# Shaping a minibinder against the B5 domain of phenylalanine–tRNA ligase

The starting design is a helical minibinder of 74 residues that has no reliably predicted position on its target. That target is the B5 domain of the phenylalanine–tRNA ligase beta subunit from Leptospira interrogans serogroup Icterohaemorrhagiae serovar copenhageni.

Target sequence: HKEVRIHTDIHFINAKLGVTLSQGDITDILERLHFIVSWKGEHLEVLVPKFRHNYDVTIPEDLVEEIGRTKGYDTIQV

Starting binder: MSEEEIEEIREAARRIAEEIFEENDAEEMSEELLVKAALFYLKQEFPDPKYKEVRRRFAREEVERLKKELAAAQ

Predicted starting complex, target first:
Amino acid sequence: HKEVRIHTDIHFINAKLGVTLSQGDITDILERLHFIVSWKGEHLEVLVPKFRHNYDVTIPEDLVEEIGRTKGYDTIQV
Amino acid sequence: MSEEEIEEIREAARRIAEEIFEENDAEEMSEELLVKAALFYLKQEFPDPKYKEVRRRFAREEVERLKKELAAAQ
Repeated sequence: HKEVRIHTDIHFINAKLGVTLSQGDITDILERLHFIVSWKGEHLEVLVPKFRHNYDVTIPEDLVEEIGRTKGYDTIQV
Repeated sequence: MSEEEIEEIREAARRIAEEIFEENDAEEMSEELLVKAALFYLKQEFPDPKYKEVRRRFAREEVERLKKELAAAQ
């Protein structure tokens, strides 16, 4: 059993979400969700730890879904 | 912080880093990602904020050691 790695970039994420999140915004969201995040320029490496709730995140689109739930889909009050 | 606590954290960091390298294609992962992964698990075992700097130091040291060993074995 091994950890899942996802490679994507900030442009894919923002295009799919229809927003303009910074690298810092994306990092902050993902780390709060217990993803392990590293950047090389605009390219993003994500390691999905062995937590049970992260098991269904395996491709970049899944990552976008998790980010969207945190920022927009849950209608967070300001 | 006692020398015993420091050594316990070092030993855990070593074990955690070795497990990460064993279970992943560490050659294909950046050193930064490997260090963050080791630190993530190390913080689970030693969460007290007073260990923050020791966790960061040992996670980095053990990952750097294993990266060098892996490169030398190629």

All structures here are computed, and each outcome reflects the predicted quality of an interface, untested by experiment. Each mutant is compared with its parent, the best design up to that point. Substitutions are always in the binder, and target residues are labelled as such.

## Helix 2 and the loop before it

The mutant Ala37→Ser, Phe40→Leu and Tyr41→Asp scores below the starting design. It strips two aromatic rings from helix 2 and adds polar groups, which may leave less surface suited to burial. Neither design docks convincingly, so there are no contacts to test that idea against.

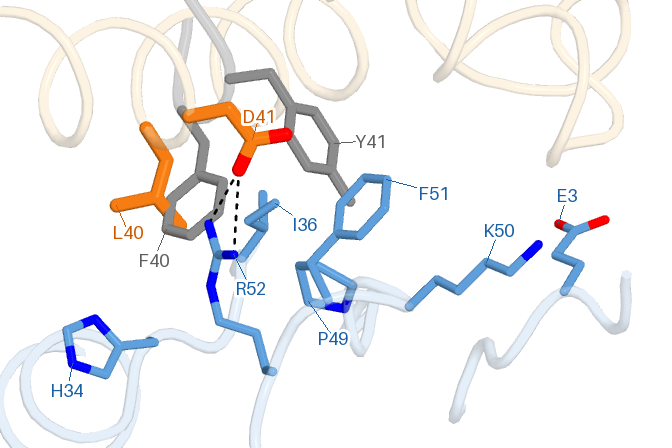
Phe40→Leu and Tyr41→Asp, with old side chains in gray, new ones in orange, and target residues including Ile36, Pro49 and Phe51 in blue. In every panel, a dashed line is a polar contact in that particular model; the description keeps to bonds found in a majority of the models.

Asp25→Gln, Met29→Ile and Tyr41→Thr together also score below the parent. The loop loses a charge and gains a branched side chain, while helix 2 loses a ring. The placement remains uncertain, leaving the cause open.

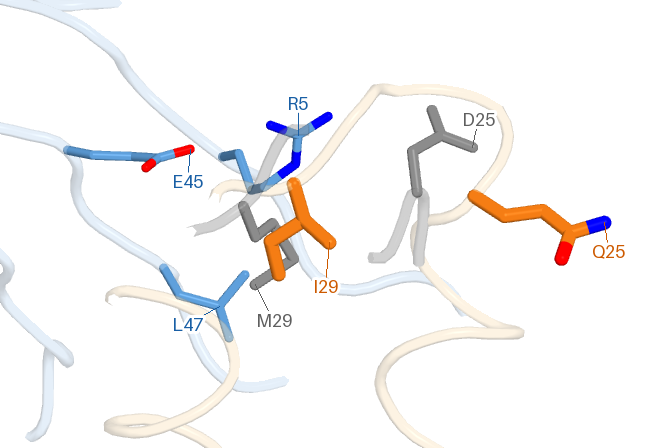
Met29→Ile and Asp25→Gln, with target Arg5, Glu45 and Leu47.

With Asp25→Gly, Glu32→Asp and Ala38→Val, the mutant scores above the parent and replaces it. The binder now has a credible position, in which Asp32 on helix 2 hydrogen-bonds to Ser38 on a target strand. Gly25 and Val38 make no lasting contact with the target, though glycine could free the loop and valine could alter the binder's own packing. Any of the three may be responsible.

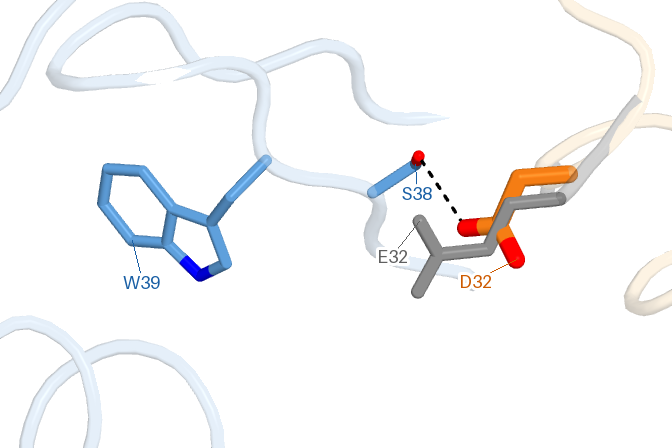
Glu32→Asp, with target Ser38 and Trp39.

Met29→Ala, in the loop, scores above its parent and is kept. Both side chains rest against target Arg5, but with alanine the binder shifts. Glu19 on helix 1 now meets target Phe51 and forms a salt bridge with target Arg52, although that arginine also comes near the binder's like-charged Arg15. Glu23 escapes the negative charge of target Glu3 but loses its salt bridge to target Lys50, and Glu28 loses a backbone hydrogen bond to target Arg5. The smaller residue probably helps by permitting this rearrangement.

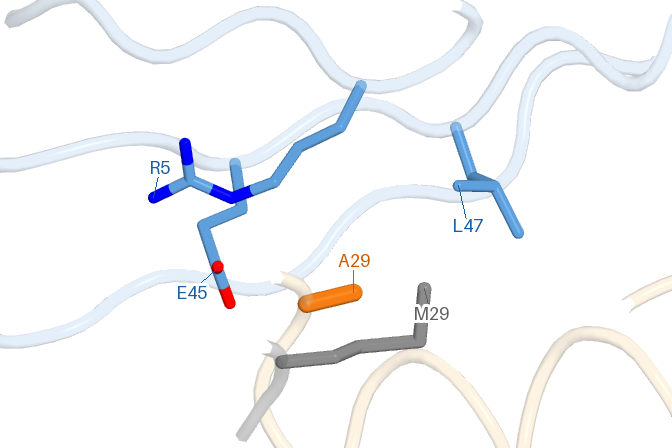
Met29→Ala, with target Arg5, Glu45 and Leu47.

Asn24→Tyr scores far below the parent. Asn24 ties the loop to target Val4 through a hydrogen bond between backbones, whereas tyrosine lies against target Arg5 and Leu47. The binder moves, and Glu19 loses both of its new partners. Accommodating the ring seems to cost more than it returns, a reminder that changing a side chain can disturb even a backbone contact.

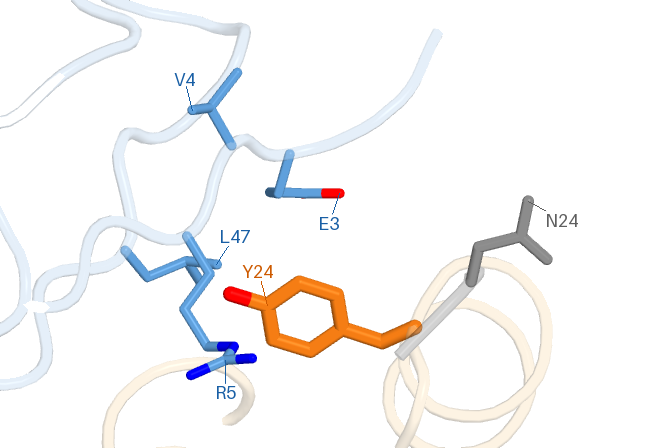
Asn24→Tyr, with the old binder overlaid on the new pose beside target Val4, Arg5 and Leu47.

## The surface around target Leu47 and Phe51

On helix 1, Ile20→Gln scores far below the parent. Isoleucine sits against the ring of target Phe51, and with glutamine the binder can no longer be placed reliably. A polar amide is probably a poor substitute in this greasy contact.

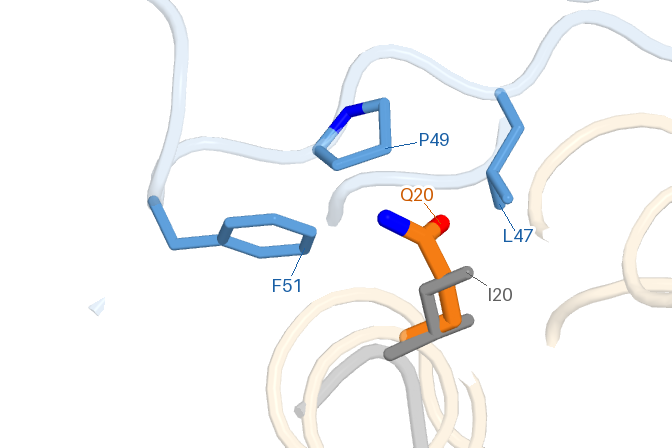
Ile20→Gln, overlaid on the parent's pose, with target Leu47, Pro49 and Phe51.

Leu33→Ile gives a mutant that scores far below the parent. From helix 2, Leu33 nestles among target Ile36, Val37, Ser38, Glu45 and Leu47, and its isomer yields no dependable pose. The two are similarly hydrophobic, so shape is the likely issue: isoleucine branches closer to the backbone and is also less favorable in a helix.

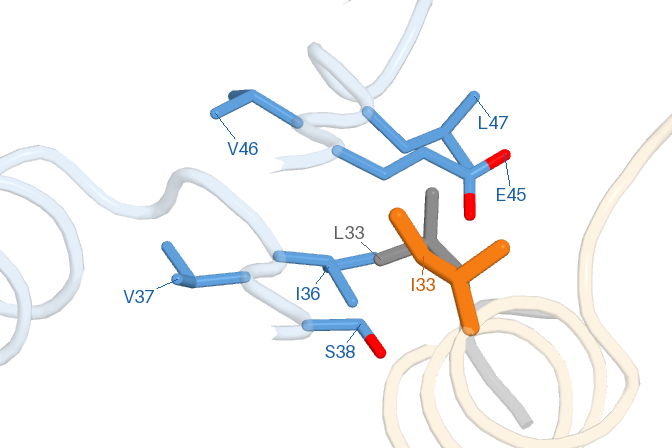
Leu33→Ile, with target Ile36, Ser38, Glu45 and Leu47.

The combination Ile20→Trp, Glu23→Tyr and Tyr41→Trp scores far below the parent. All three original residues touch target Phe51, and Glu23 also hydrogen-bonds to the backbone of target Lys50 and Phe51. The mutant has no settled placement, perhaps because three larger side chains crowd the same target loop.

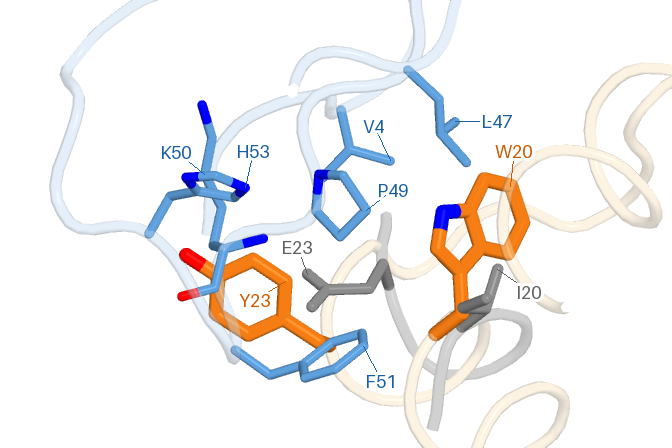
Glu23→Tyr and Ile20→Trp, overlaid on the parent's pose, with target Pro49, Lys50 and Phe51.

Ala26→Asp, Leu33→Lys and Lys36→Gln likewise score far below the parent, and the docking becomes uncertain. Ala26 only grazes target Val4, but Lys36 hydrogen-bonds to the backbone of target Val37, and Leu33 covers the strand patch. Putting a charge into that patch is a plausible cause, though it is not tested alone.

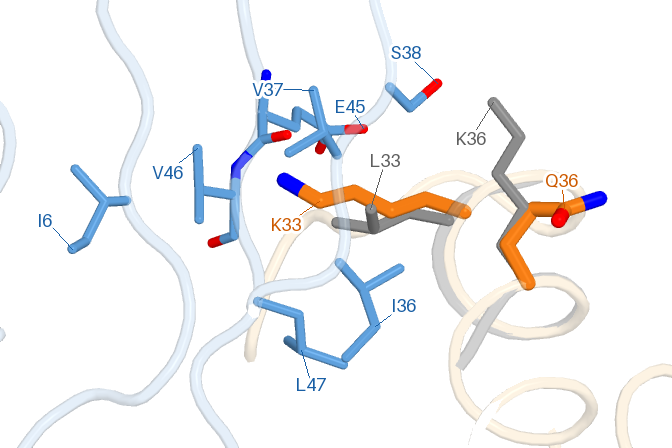
Leu33→Lys and Lys36→Gln, overlaid on the parent's pose, with target Ile36, Val37 and Leu47.

## The target's N-terminal segment and its neighbors

Glu23→Met scores above the parent and is carried forward. Glutamate lies against target Val4 and the loop from Pro49 to Phe51, whereas methionine settles against target Glu3, Arg5 and Leu47. As the binder shifts, Glu22 gains a backbone hydrogen bond to target Lys2, Glu28 forms a salt bridge with target Arg5, and Leu33 reaches that arginine too. Glu19 leaves target Phe51 and Arg52, and Arg15 no longer sits near the latter's positive charge. A flexible, uncharged side chain appears to permit contacts that outweigh the glutamate's lost hydrogen bonds.

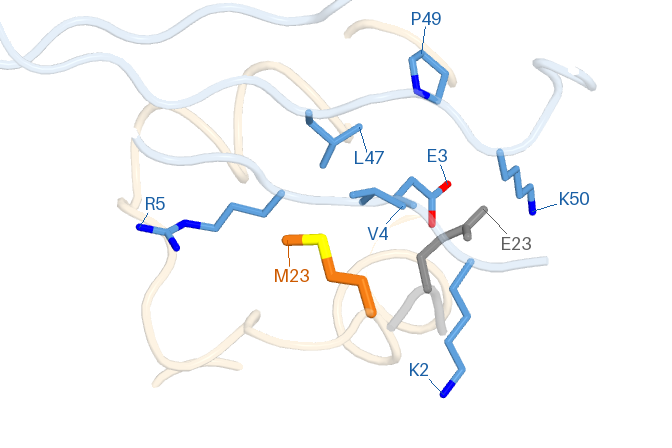
Glu23→Met, with target Glu3, Arg5, Leu47 and Lys50.

Shortening a side chain with Ile20→Val scores below the new parent. In this pose Ile20 just brushes target Glu3, and valine keeps no regular contact. So small a loss hardly explains the result; packing within the binder or helix stability may matter.

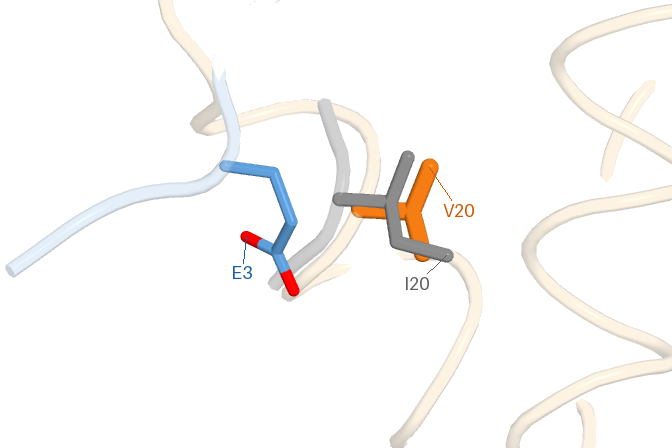
Ile20→Val, with target Glu3.

The Tyr41→Asn mutant scores far below the parent. Tyr41 leans on target Glu3 and Phe51 while hydrogen-bonding to that glutamate and to the backbone of target Lys50. With asparagine, no clear pose emerges. An amide can form hydrogen bonds too, but probably lacks the reach and broad surface needed to link these two parts of the target.

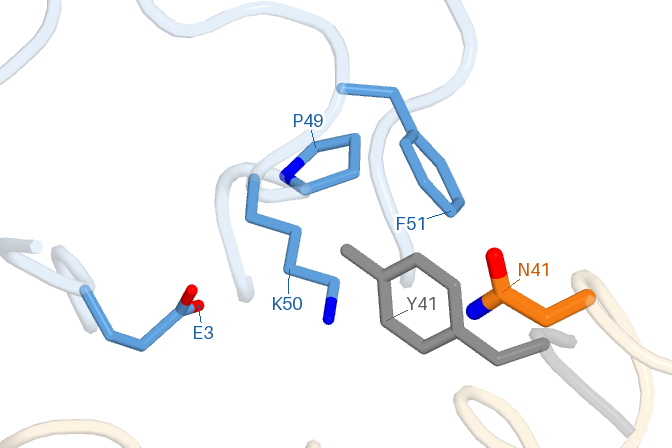
Tyr41→Asn, with target Glu3, Pro49, Lys50 and Phe51.

Combining Glu8→Arg with two reversions, Met23→Glu and Asp32→Glu, scores below the parent. Neither residue at position 8 engages the target, and either acid at position 32 hydrogen-bonds to target Ser38. Glu23 resumes its old contacts and the earlier arrangement returns, costing the links from Glu22 to target Lys2 and from Glu28 and Leu33 to target Arg5. Given its effect alone, position 23 is the likeliest cause.

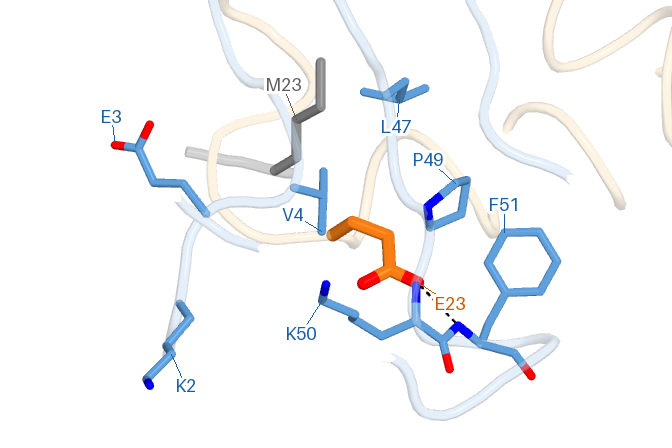
Met23→Glu, with target Val4, Pro49, Lys50 and Phe51.

## Across the target strands to Phe51

Glu19→Asp, Ala29→Ser and Ser30→Asp score far below the parent, with no trustworthy placement. In the parent, Glu19 forms a salt bridge with target Lys50, Ala29 skims target Arg5 and Glu45, and Ser30 hydrogen-bonds to that glutamate, partly through backbone atoms. Asp30 could repel the target's acid, and the shorter Asp19 might fall short of its lysine.

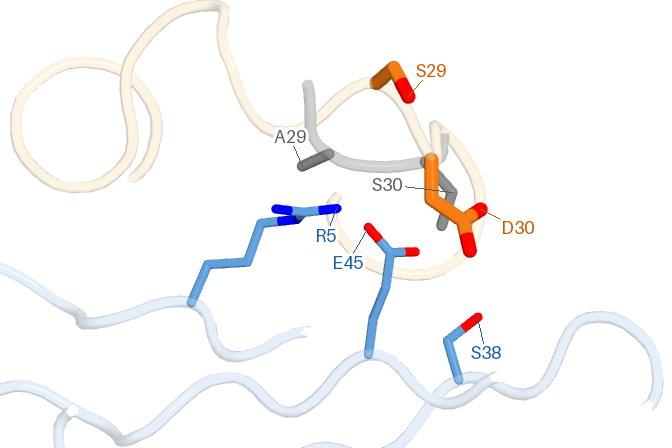
Ser30→Asp and Ala29→Ser, overlaid on the parent's pose, with target Arg5, Ser38 and Glu45.

The mutant Ile6→Val, Gln44→Met and Arg60→Glu scores above the parent, and all three substitutions are kept. On helix 2, Gln44 only glances off target Phe51, while methionine packs against it, as its sulfur-containing chain often does with aromatic rings. Position 6 on helix 1 and position 60 on helix 3 have no consistent target contact before or after. Met44 is the visible explanation, but effects on the binder's fold or charge cannot be excluded.

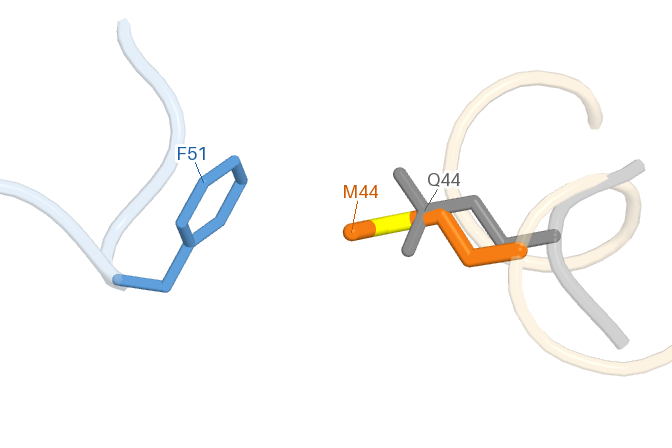
Gln44→Met, with target Phe51.

With Leu33→Glu, Met44→Glu and Glu60→Arg, the design scores far below its parent and loses its defined pose. Position 60 makes no steady contact, but the other substitutions put carboxylates where hydrophobic residues meet the target's strands and Phe51. The cost of stripping water from those charges probably contributes.

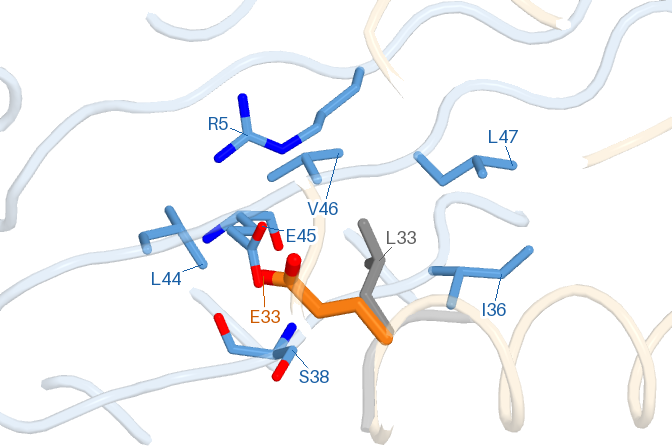
Leu33→Glu, overlaid on the parent's pose, with target Arg5, Ile36, Glu45 and Leu47.

On its own, Ala37→Ile scores far below the parent. The alanine methyl group fits against target Leu47, and isoleucine leaves the docking unresolved. Helix 2 probably approaches so closely here that extra bulk pushes the surfaces apart.

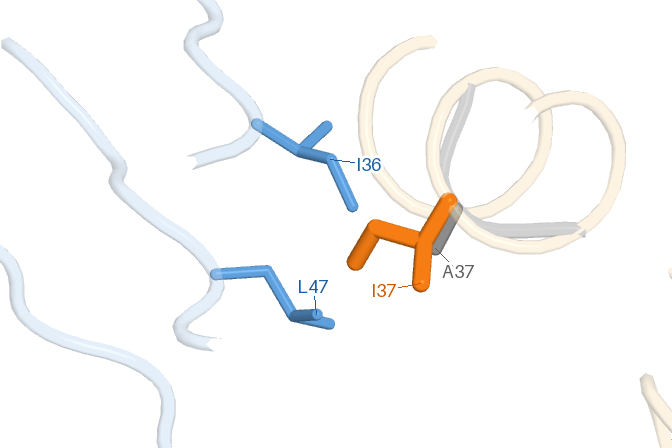
Ala37→Ile, overlaid on the parent's pose, with target Ile36 and Leu47.

Ala29→Trp, Ser30→Asp and Met44→Arg together score far below the parent, again without a convincing pose. They introduce bulk beside target Arg5, an acid beside target Glu45, and a charge where methionine meets target Phe51. Each could hurt, and their effects cannot be separated.

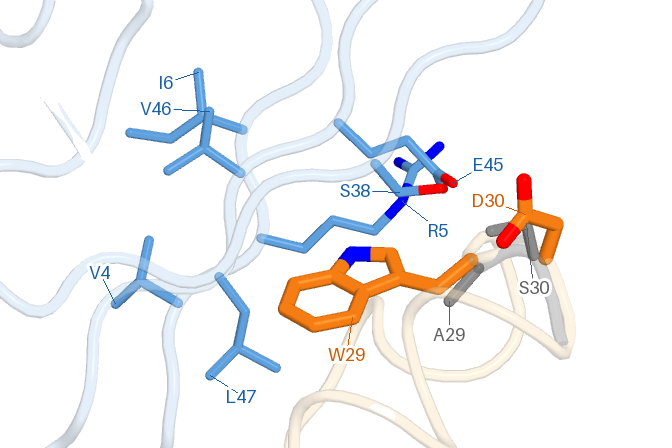
Ala29→Trp and Ser30→Asp, overlaid on the parent's pose, with target Arg5, Ser38 and Glu45.

## What this target wants from a binder

The best design carries Ile6→Val, Glu23→Met, Asp25→Gly, Met29→Ala, Glu32→Asp, Ala38→Val, Gln44→Met and Arg60→Glu. It scores far above the start, and its interface is predicted with moderate confidence.

Final binder: MSEEEVEEIREAARRIAEEIFEMNGAEEASEDLLVKAVLFYLKMEFPDPKYKEVRRRFAEEEVERLKKELAAAQ

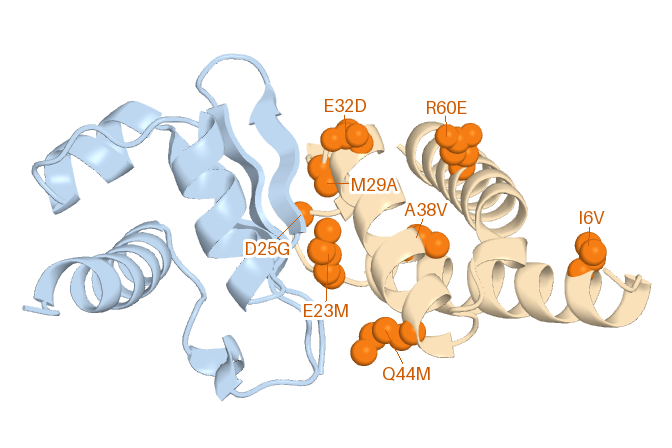
The final complex, with the target in pale blue, the binder in pale orange, and side chains that differ from the start as orange spheres.

The predictions favor a closely fitted hydrophobic face on helix 2. Leucine at 33 covers the target strands, and a small alanine at 37 meets target Leu47. Phe40 lies across target His34, Ile36, Pro49 and Phe51, Tyr41 combines packing with hydrogen bonds, and Met44 extends the face against target Phe51. Single substitutions support the choices at 33, 37 and 41, while those at 40 and 44 rest on contacts and combined mutants.

Beside this face, the models prefer isoleucine at 20, methionine over glutamate at 23, and alanine over methionine at 29. Polar contacts complete the modelled interface: Glu19 and Glu28 pair with target Lys50 and Arg5, while Glu22, Ser30, Asp32 and Lys36 hydrogen-bond to target Lys2, Glu45, Ser38 and Val37, respectively.

The predictions argue against tyrosine at 24, isoleucine at 33 or 37, glutamine or valine at 20, and a short polar residue at 41. Less directly, they also disfavor an acid at 30 and charges at 33 or 44. On this surface, the shape of a side chain appears to matter as much as its hydrophobicity.